# Shaping a minibinder for tRNA-uridine aminocarboxypropyltransferase

The target, a tRNA-uridine aminocarboxypropyltransferase from Paraglaciecola: MNRVICHHCDYPQSVCICDLLCSVHSAQKIIILQHPSEVNHAKNSAKLIRLCVPNSEIWVGENPKDFSLLISWINAQQESACLVYPNDNSKPLETTISRERCAPPALILLDATWRKAYKLWMNNPWLHTLPAWHFIHPPKSQYRIRKTSVTGGLSTLEALAYTLHFTQGIDTTPLLSTFTQMQERVFARQLASQQVKSQG

The starting 81-residue minibinder: MELEGNIPMAGKALYWLLINGEDFDTLEELVEEFEEDFRLQFFDPEYLDPPDEEDYALFEEARAIFRRLAEEYLAERRARQ

In silico complex, binder last:
Amino acid sequence: MNRVICHHCDYPQSVCICDLLCSVHSAQKIIILQHPSEVNHAKNSAKLIRLCVPNSEIWVGENPKDFSLLISWINAQQESACLVYPNDNSKPLETTISRERCAPPALILLDATWRKAYKLWMNNPWLHTLPAWHFIHPPKSQYRIRKTSVTGGLSTLEALAYTLHFTQGIDTTPLLSTFTQMQERVFARQLASQQVKSQG
Amino acid sequence: MELEGNIPMAGKALYWLLINGEDFDTLEELVEEFEEDFRLQFFDPEYLDPPDEEDYALFEEARAIFRRLAEEYLAERRARQ
């Protein structure tokens, strides 16, 4: 019944989203550093990135030894990968890209709660030397499920979509549409239970 | 607005403010809504690790940074009107 999982999208068969998936081609390799606490999180958006962005990878870990092969690959590149995370070394994405006209070989995003992302960044000093971006005009999250009191800030998927727009000029509307439609389908029961308060 | 102090926390607080800030009119509304949402995103009620002393210190630091940024945001919004 509910325990049958679709082998392609890894959602329950009853709310399978294979028909919603899109394909967003990125010339940049997309690297998601995922804290282990996110691996089984029902609302995690990184799974959709893997399904919709062929040039993407998820690396689960907490410390540099968990990422040793990735670090080696990054160090072998002619140009540096770029971290999307506000820090002492970061610059505004929106103005820096148009001025510098650079396209790093890879984008690195942190997929974790705020406290776990901070610990991930602090525990991995190799991240501190990378060029990095932050946002000064982030989009409104129109892709939140209807219960807005639960959602705040950008998901990892939305941060990626915004970044790809600036770095490659990619139309990421399909990716954002997949994200919105997945939420409506997979979390429909949560949305219905929120509206129960008005059934009186 | 300029990021100062704990930049990773300031950046996340700024993202929240830039995304949600126009929905609220007063500093107290902004602070209350941020704290509620930040607590949910910071601690994640579905898969909670117990927070430790360092986590609570970081949370309080983020609250202080947010209040300062929210004051600046509201002042800039009033100047735009």
């Amino acid at each position: 019944m509910n325990r049958v999982i679709c082998h392609h999208c890894d959602y329950p068969q009853s709310v399978c989203i294979c028909d919603l998936l899109c394909s967003v081609h990125s010339a940049q390799k997309i690297i998601i550093l995922q804290h282990p606490s996110e691996v089984n999180h029902a609302k995690n958006s990184a799974k959709l990135i893997r399904l919709c962005v062929p040039n993407s990878e998820i690396w689960v870990g907490e410390n540099p030894k968990d990422f040793s092969l990735l670090i080696s690959w990054i160090n072998a590149q002619q140009e540096s990968a770029c971290l999307v995370y506000p820090n002492d070394n970061s610059k505004p994405l929106e103005t820096t890209i148009s001025r510098e006209r650079c396209a790093p070989p890879a984008l690195i995003l942190l997929d974790a709660t705020w406290r776990k992302a901070y610990k991930l960044w602090m525990n991995n000093p190799w991240l501190h030397t990378l060029p990095a971006w932050h946002f000064i005009h982030p989009p409104k999250s129109q892709y939140r499920i209807r219960k807005t009191s639960v959602t705040g800030g950008l998901s990892t998927l939305e941060a990626l979509a915004y970044t790809l727009h600036f770095t490659q000029g990619i139309d990421t509307t399909p990716l954002l549409s997949t994200f919105t439609q997945m939420q409506e389908r997979v979390f429909a029961r949560q949305l219905a239970s929120q509206q129960v308060k008005s059934q009186g | 607005m300029e990021l100062e102090g704990n930049i990773p926390m300031a950046g996340k607080a700024l993202y929240w403010l830039l995304i949600n800030g126009e929905d609220f009119d007063t500093l107290e509304e902004l602070v209350e809504e941020f704290e509620e949402d930040f607590r949910l995103q910071f601690f994640d009620p579905e898969y909670l690790d117990p927070p430790d002393e360092e986590d609570y210190a970081l949370f309080e630091e983020a609250r202080a940074i947010f209040r300062r940024l929210a004051e600046e945001y509201l002042a800039e919004r009033r100047a735009r009107q």

Binder helix 1 lies across target Y85, Y118 and the loops carrying F135, P138 and G152. Helix 2 gathers around target W114, while the following loop and helix 3 bring acidic side chains to target R115, K116 and K119.

All structures and binding effects here are computed, with none measured in a laboratory. Each variant is built from, and compared with, the best design so far: the working design.

## L18K, Y47K and D52E

Does this variant gain or lose affinity?

Prediction: It loses a great deal.

Binder L18 originally rests against target I136 and P138, Y47 hydrogen-bonds to target N40's backbone, and D52 pairs with target K119. The variant cannot be placed reliably, so any penalty for adding positive charge beside this basic surface remains conjecture.

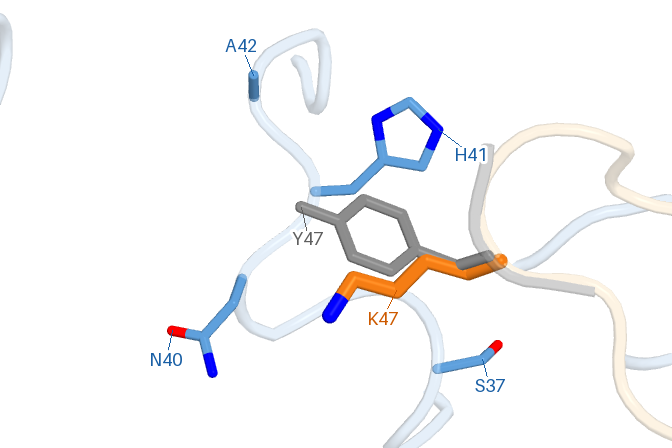
Y47K near target N40 and H41, with the old side chain gray, the new one orange and target residues blue. Here and below, any dashes link polar atoms that lie close in one sampled model; a bond that most other predictions lack is treated as absent in the text.

## F38Y and P51S

How should this pair rank against the working design?

Prediction: Below it.

In helix 2, Y38 meets target W114 as phenylalanine did, but binder F42 loses its hold on target R115. Loop residue 51 gives up only a glancing contact. The added hydroxyl may disturb packing, or losing proline may loosen the loop.

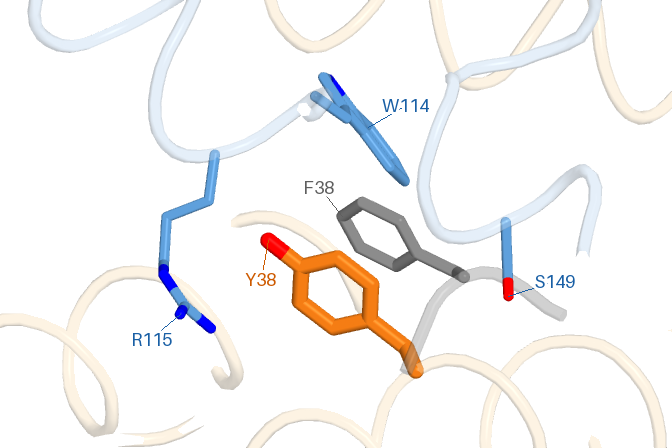
F38Y beside target W114, R115 and S149.

## E2K, Y15D and A62G

Do these mutations leave affinity unchanged?

Prediction: No, it increases, and all three carry forward.

In helix 1, D15 gives up tyrosine's hydrogen bond to target F135, while positions 2 and 62 make no lasting contact. Hydrogen bonds appear from binder I19 and Q41 to target K140 and W114, respectively, and may compensate.

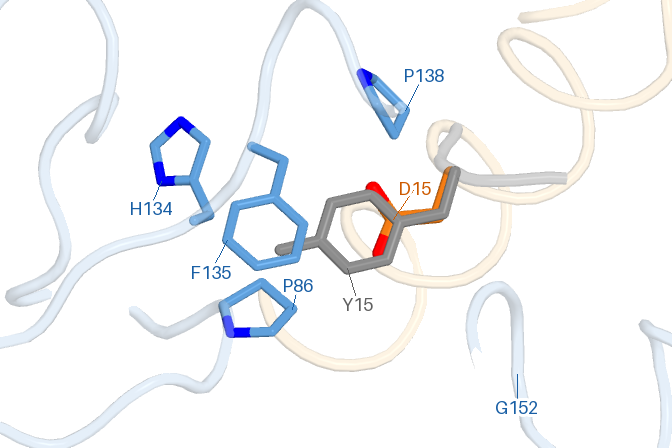
Y15D near target F135, P138 and G152.

## I19V, N20L and D52A

Should we expect these mutations to improve the binder?

Prediction: No, expect a steep decline.

The shorter V19 in helix 1 keeps target P138 but no longer reaches G153 or L154, which may weaken the packing. Binder L20 only skims the surface, like the asparagine it replaces, and A52 loses a faint contact with target K119.

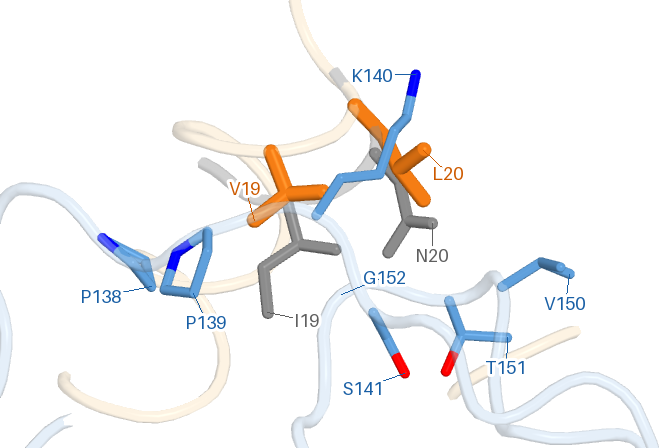
I19V and N20L near target P138, K140 and G152.

## N6F, G11V and K12M

Does this combination push affinity up or down?

Prediction: Far down.

Beforehand, binder N6 hydrogen-bonds to target Y118, G11 grazes target P86, and K12 lies against target Y85, P86, W114 and G152. Extra bulk might crowd helix 1, but no dependable complex emerges to show it.

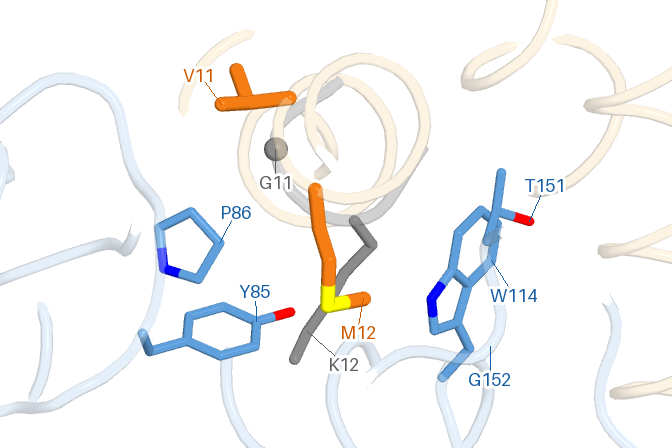
K12M and G11V near target Y85, P86 and W114.

## E4K, D15Y and D23E

Is affinity gained or lost here?

Prediction: It is gained, making this the working design.

Restored Y15 again packs against target F135 and hydrogen-bonds to its backbone. Binder E23 preserves the salt bridge to target K140, and K4 stays off the interface. Tyrosine's reach plausibly helps, although its earlier removal also accompanies an improvement.

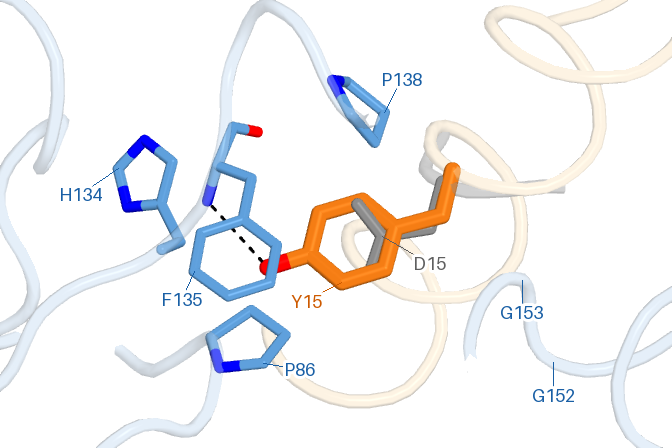
D15Y beside target P86, F135 and P138.

## L48D and L58I

Where should this variant rank against the working design?

Prediction: Far below it.

Loop residue L48 packs against target T113 and K116; aspartate there makes salt bridges to target R115 and K116. Binder I58 retains target Y118. However, the binder shifts and its Y15 loses target F135, suggesting that local charge pairing comes at a cost elsewhere.

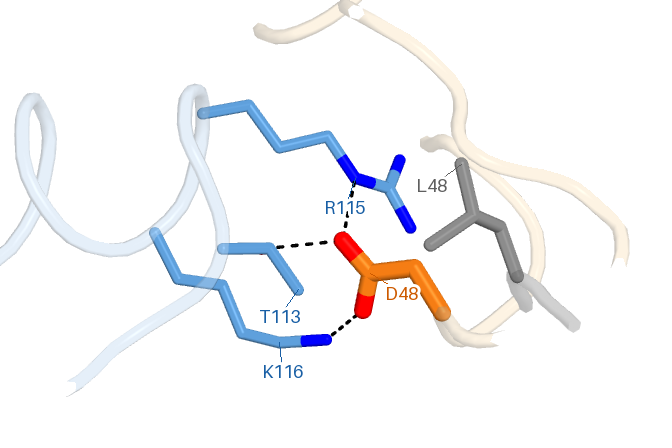
L48D near target T113, R115 and K116, with the old binder overlaid on the new pose.

## P8S, I19L and L48N

Does affinity survive these mutations intact?

Prediction: No, it drops sharply.

Binder P8 normally nestles among target Y85, N87, Y118 and W121, with I19 against target P138 and L154, and L48 against target T113 and K116. Polar replacements at 8 and 48 may sacrifice nonpolar packing, though the variant's placement is uncertain.

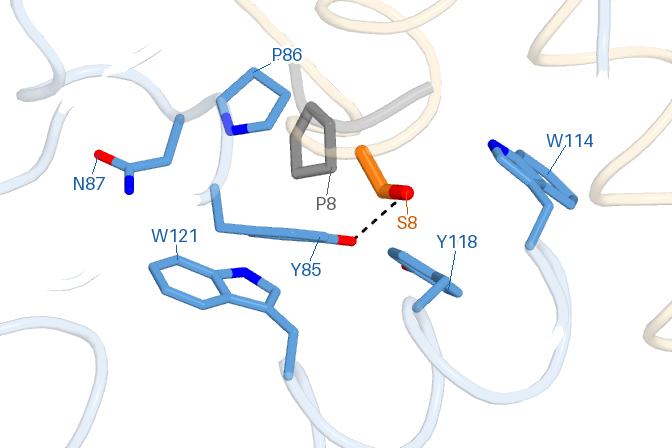
P8S among target Y85, N87, Y118 and W121.

## I19T and F42Y

If we introduce these two, should the binder improve?

Prediction: No, expect a large decline.

Both add hydroxyls to packing side chains: I19 meets target P138 and L154, and F42 meets target R115. Burying an unpaired hydroxyl is costly, but without a trustworthy arrangement this is only a possible cause.

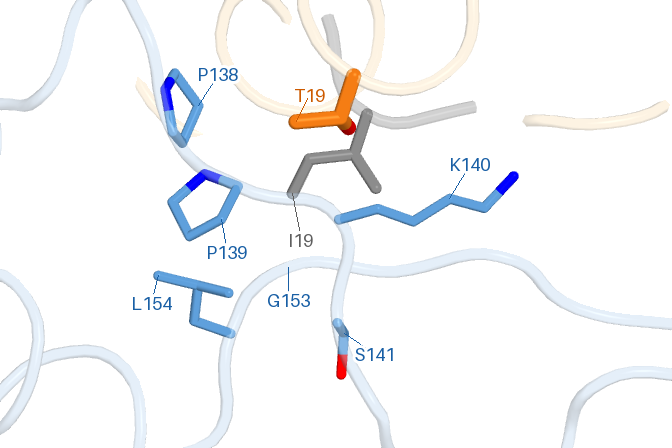
I19T near target P138, G153 and L154.

## P8V, Y15I and F34L

Which way do these mutations move affinity?

Prediction: Down, by a lot.

The binder sits differently, and all three positions disengage: 8 from the target's Y85 and Y118 patch, 15 from target F135, and 34 from target W114. Their rings may together help set its orientation.

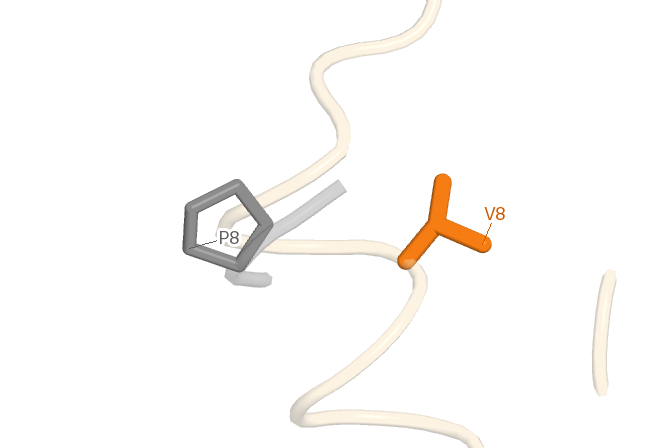
P8V with the old binder overlaid on the new pose and no target residue close enough to draw.

## E23D and F38L

Does this pair gain or lose affinity?

Prediction: It gains, and both mutations are kept.

Binder L38 still packs against target W114, so this contact apparently needs no aromatic ring. The shorter D23 now only brushes target K140, while binder N20 gains a hydrogen bond to target G152's backbone. Perhaps the helices settle more comfortably.

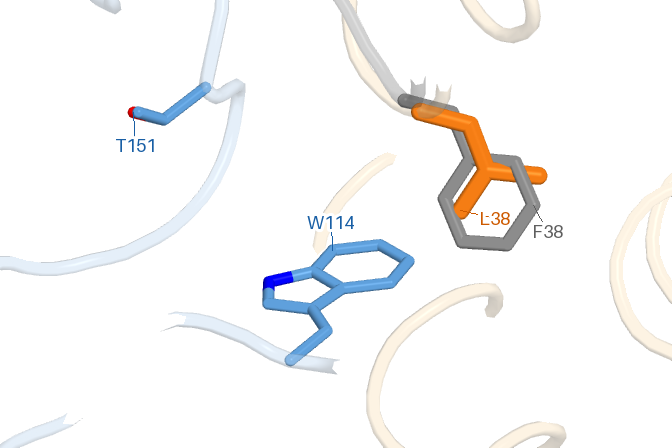
F38L beside target W114 and T151.

## Q41E and D49P

How should this variant compare with the working design?

Prediction: It ranks far below.

In helix 2, E41 keeps target W114 but loses glutamine's contacts with target T113. In the loop, P49 cannot make aspartate's salt bridges to target R115 and K116. Binder F34 and L38 also leave target W114, so both charge pairing and packing seem to suffer.

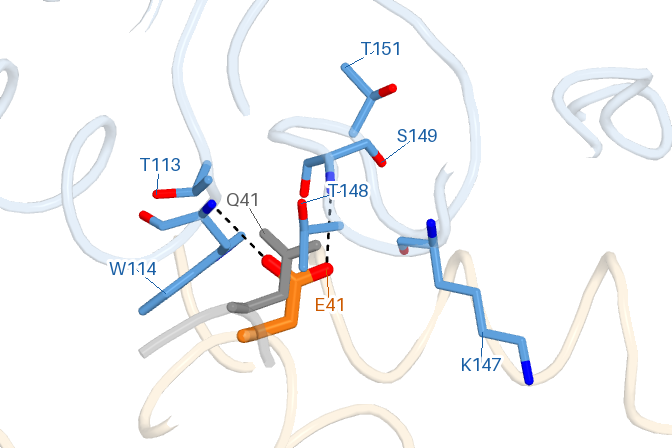
Q41E near target T113, W114 and T148.

## Y47D and L58F

Do these changes leave affinity intact?

Prediction: No, it falls steeply.

Loop residue 47 trades packing against target H41 for salt bridges to target R115 and K116, while F58 stays on target Y118. Helix 1 loses contacts with target G152 and L154, which may outweigh the new bridges.

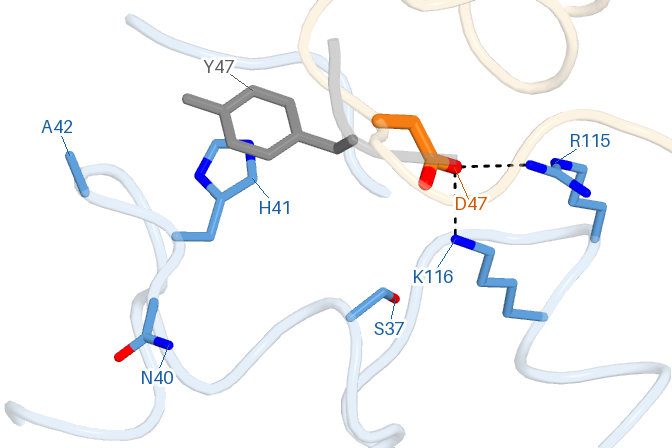
Y47D near target H41, R115 and K116.

## L18V and D37Y

Should we expect an improvement from this pair?

Prediction: Yes, and it becomes the working design.

In helix 2, D37 touches target T151, whereas Y37 spreads across target W114, G152 and G153. Glycines leave backbone exposed, plausibly suiting a flat ring. Binder V18 keeps target P138 but loses I136; neither mutation is tested alone.

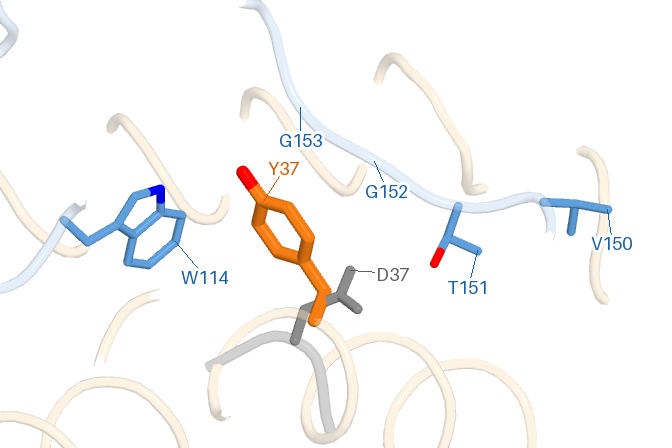
D37Y beside target W114, G152 and G153.

## L3F, G11P and E33H

Would you say affinity goes up or down?

Prediction: Sharply down.

Binder F3 and P11 turn marginal contacts with target H134 and P86, respectively, into packing, while H33 loses a slight touch on target T151. Yet binder P8 loses target Y85 and N87, possibly because the new proline distorts helix 1.

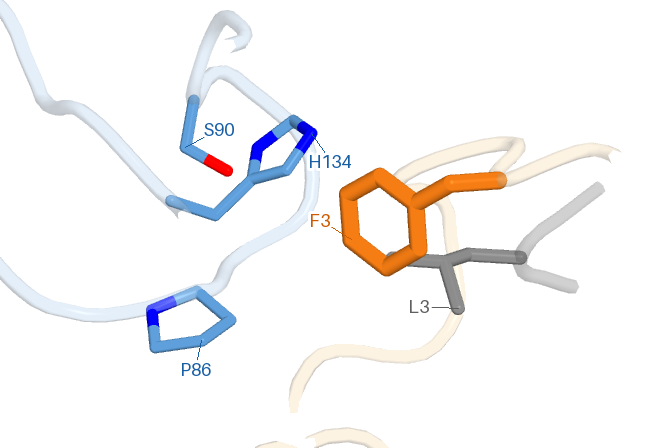
L3F near target P86, S90 and H134.

## N6S and K12T

Does the binder gain or lose affinity with these?

Prediction: It loses heavily.

In helix 1, T12 retains target W114 but not P86, and loop residue S6 no longer grazes target Y118. Binder N20 also loses its hydrogen bond to target G152. Short, branched threonine may be unable to span the surface lysine covers.

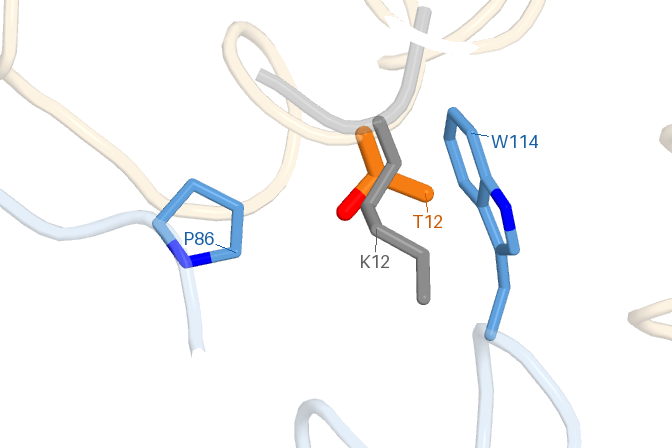
K12T beside target P86 and W114.

## M9W and Y47L

Is affinity preserved in this variant?

Prediction: No, it drops greatly.

Binder M9 previously rests on target W114, and Y47 hydrogen-bonds to target H41 and R146. Tryptophan may be too bulky, and leucine's side chain cannot make those bonds, but the new geometry is too uncertain to interpret.

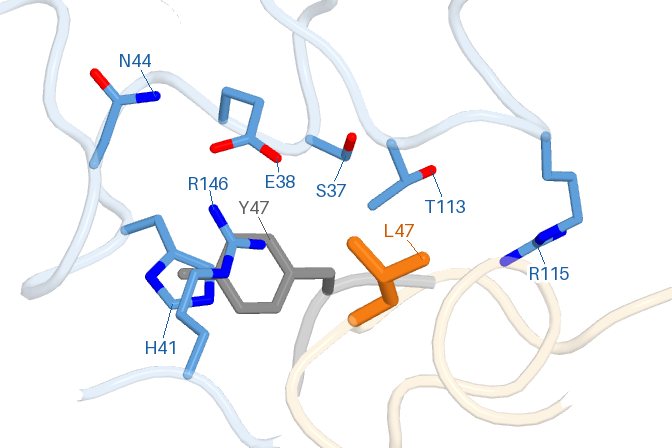
Y47L near target H41 and R146.

## E36R and Q41F

Would these mutations improve the binder?

Prediction: No, expect a major decline.

In helix 2, F41 still touches target W114 but loses the hydrogen bonds Q41 makes to target T113 and W114. Position 36 loses only a fleeting contact with target T148. Packing alone may not replace those polar links.

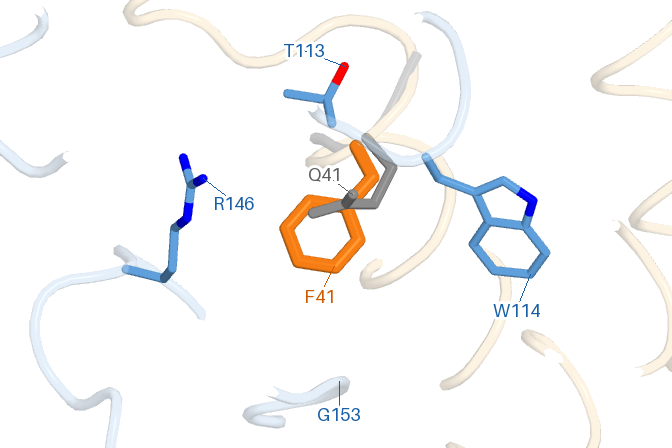
Q41F beside target T113, W114 and R146.

## The resulting design

The best design emerges from the L18V and D37Y variant and is predicted to be far better than the start. Altogether it carries E2K, E4K, L18V, D37Y, F38L and A62G.

Its sequence: MKLKGNIPMAGKALYWLVINGEDFDTLEELVEEFEEYLRLQFFDPEYLDPPDEEDYALFEEGRAIFRRLAEEYLAERRARQ

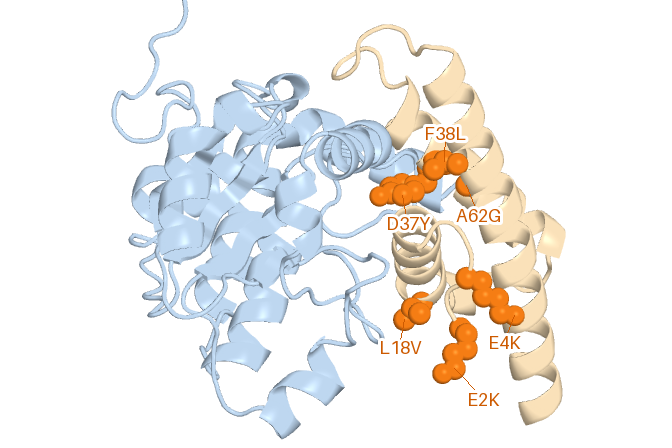
The final complex, with the target pale blue, the binder pale orange and side chains differing from the start as orange spheres.

## What does this target want?

The predictions favor a nonpolar collar around target W114, built from binder M9, F34, Y37, L38, F42 and the long stem of K12, with Q41 supplying hydrogen bonds. Along helix 1, they favor proline at 8 against target Y85 and Y118, and aliphatic residues at 18 and 19 against target P138, with isoleucine at 19. Binder Y15 reaches target F135 but appears dispensable.

Around this core, the preferred design pairs binder D49, D52 and D55 with the target's R115, K116 and K119 patch, and binder Y47 with target H41 and R146. More charge pairing is not necessarily better: both variants adding aspartate at 47 or 48 fare much worse, although each also replaces binder L58.

The predictions likewise discourage polar replacements at nonpolar packing positions, larger residues at 11, and losing glutamine at 41. Because mutations always arrive in groups, each preference remains an inference.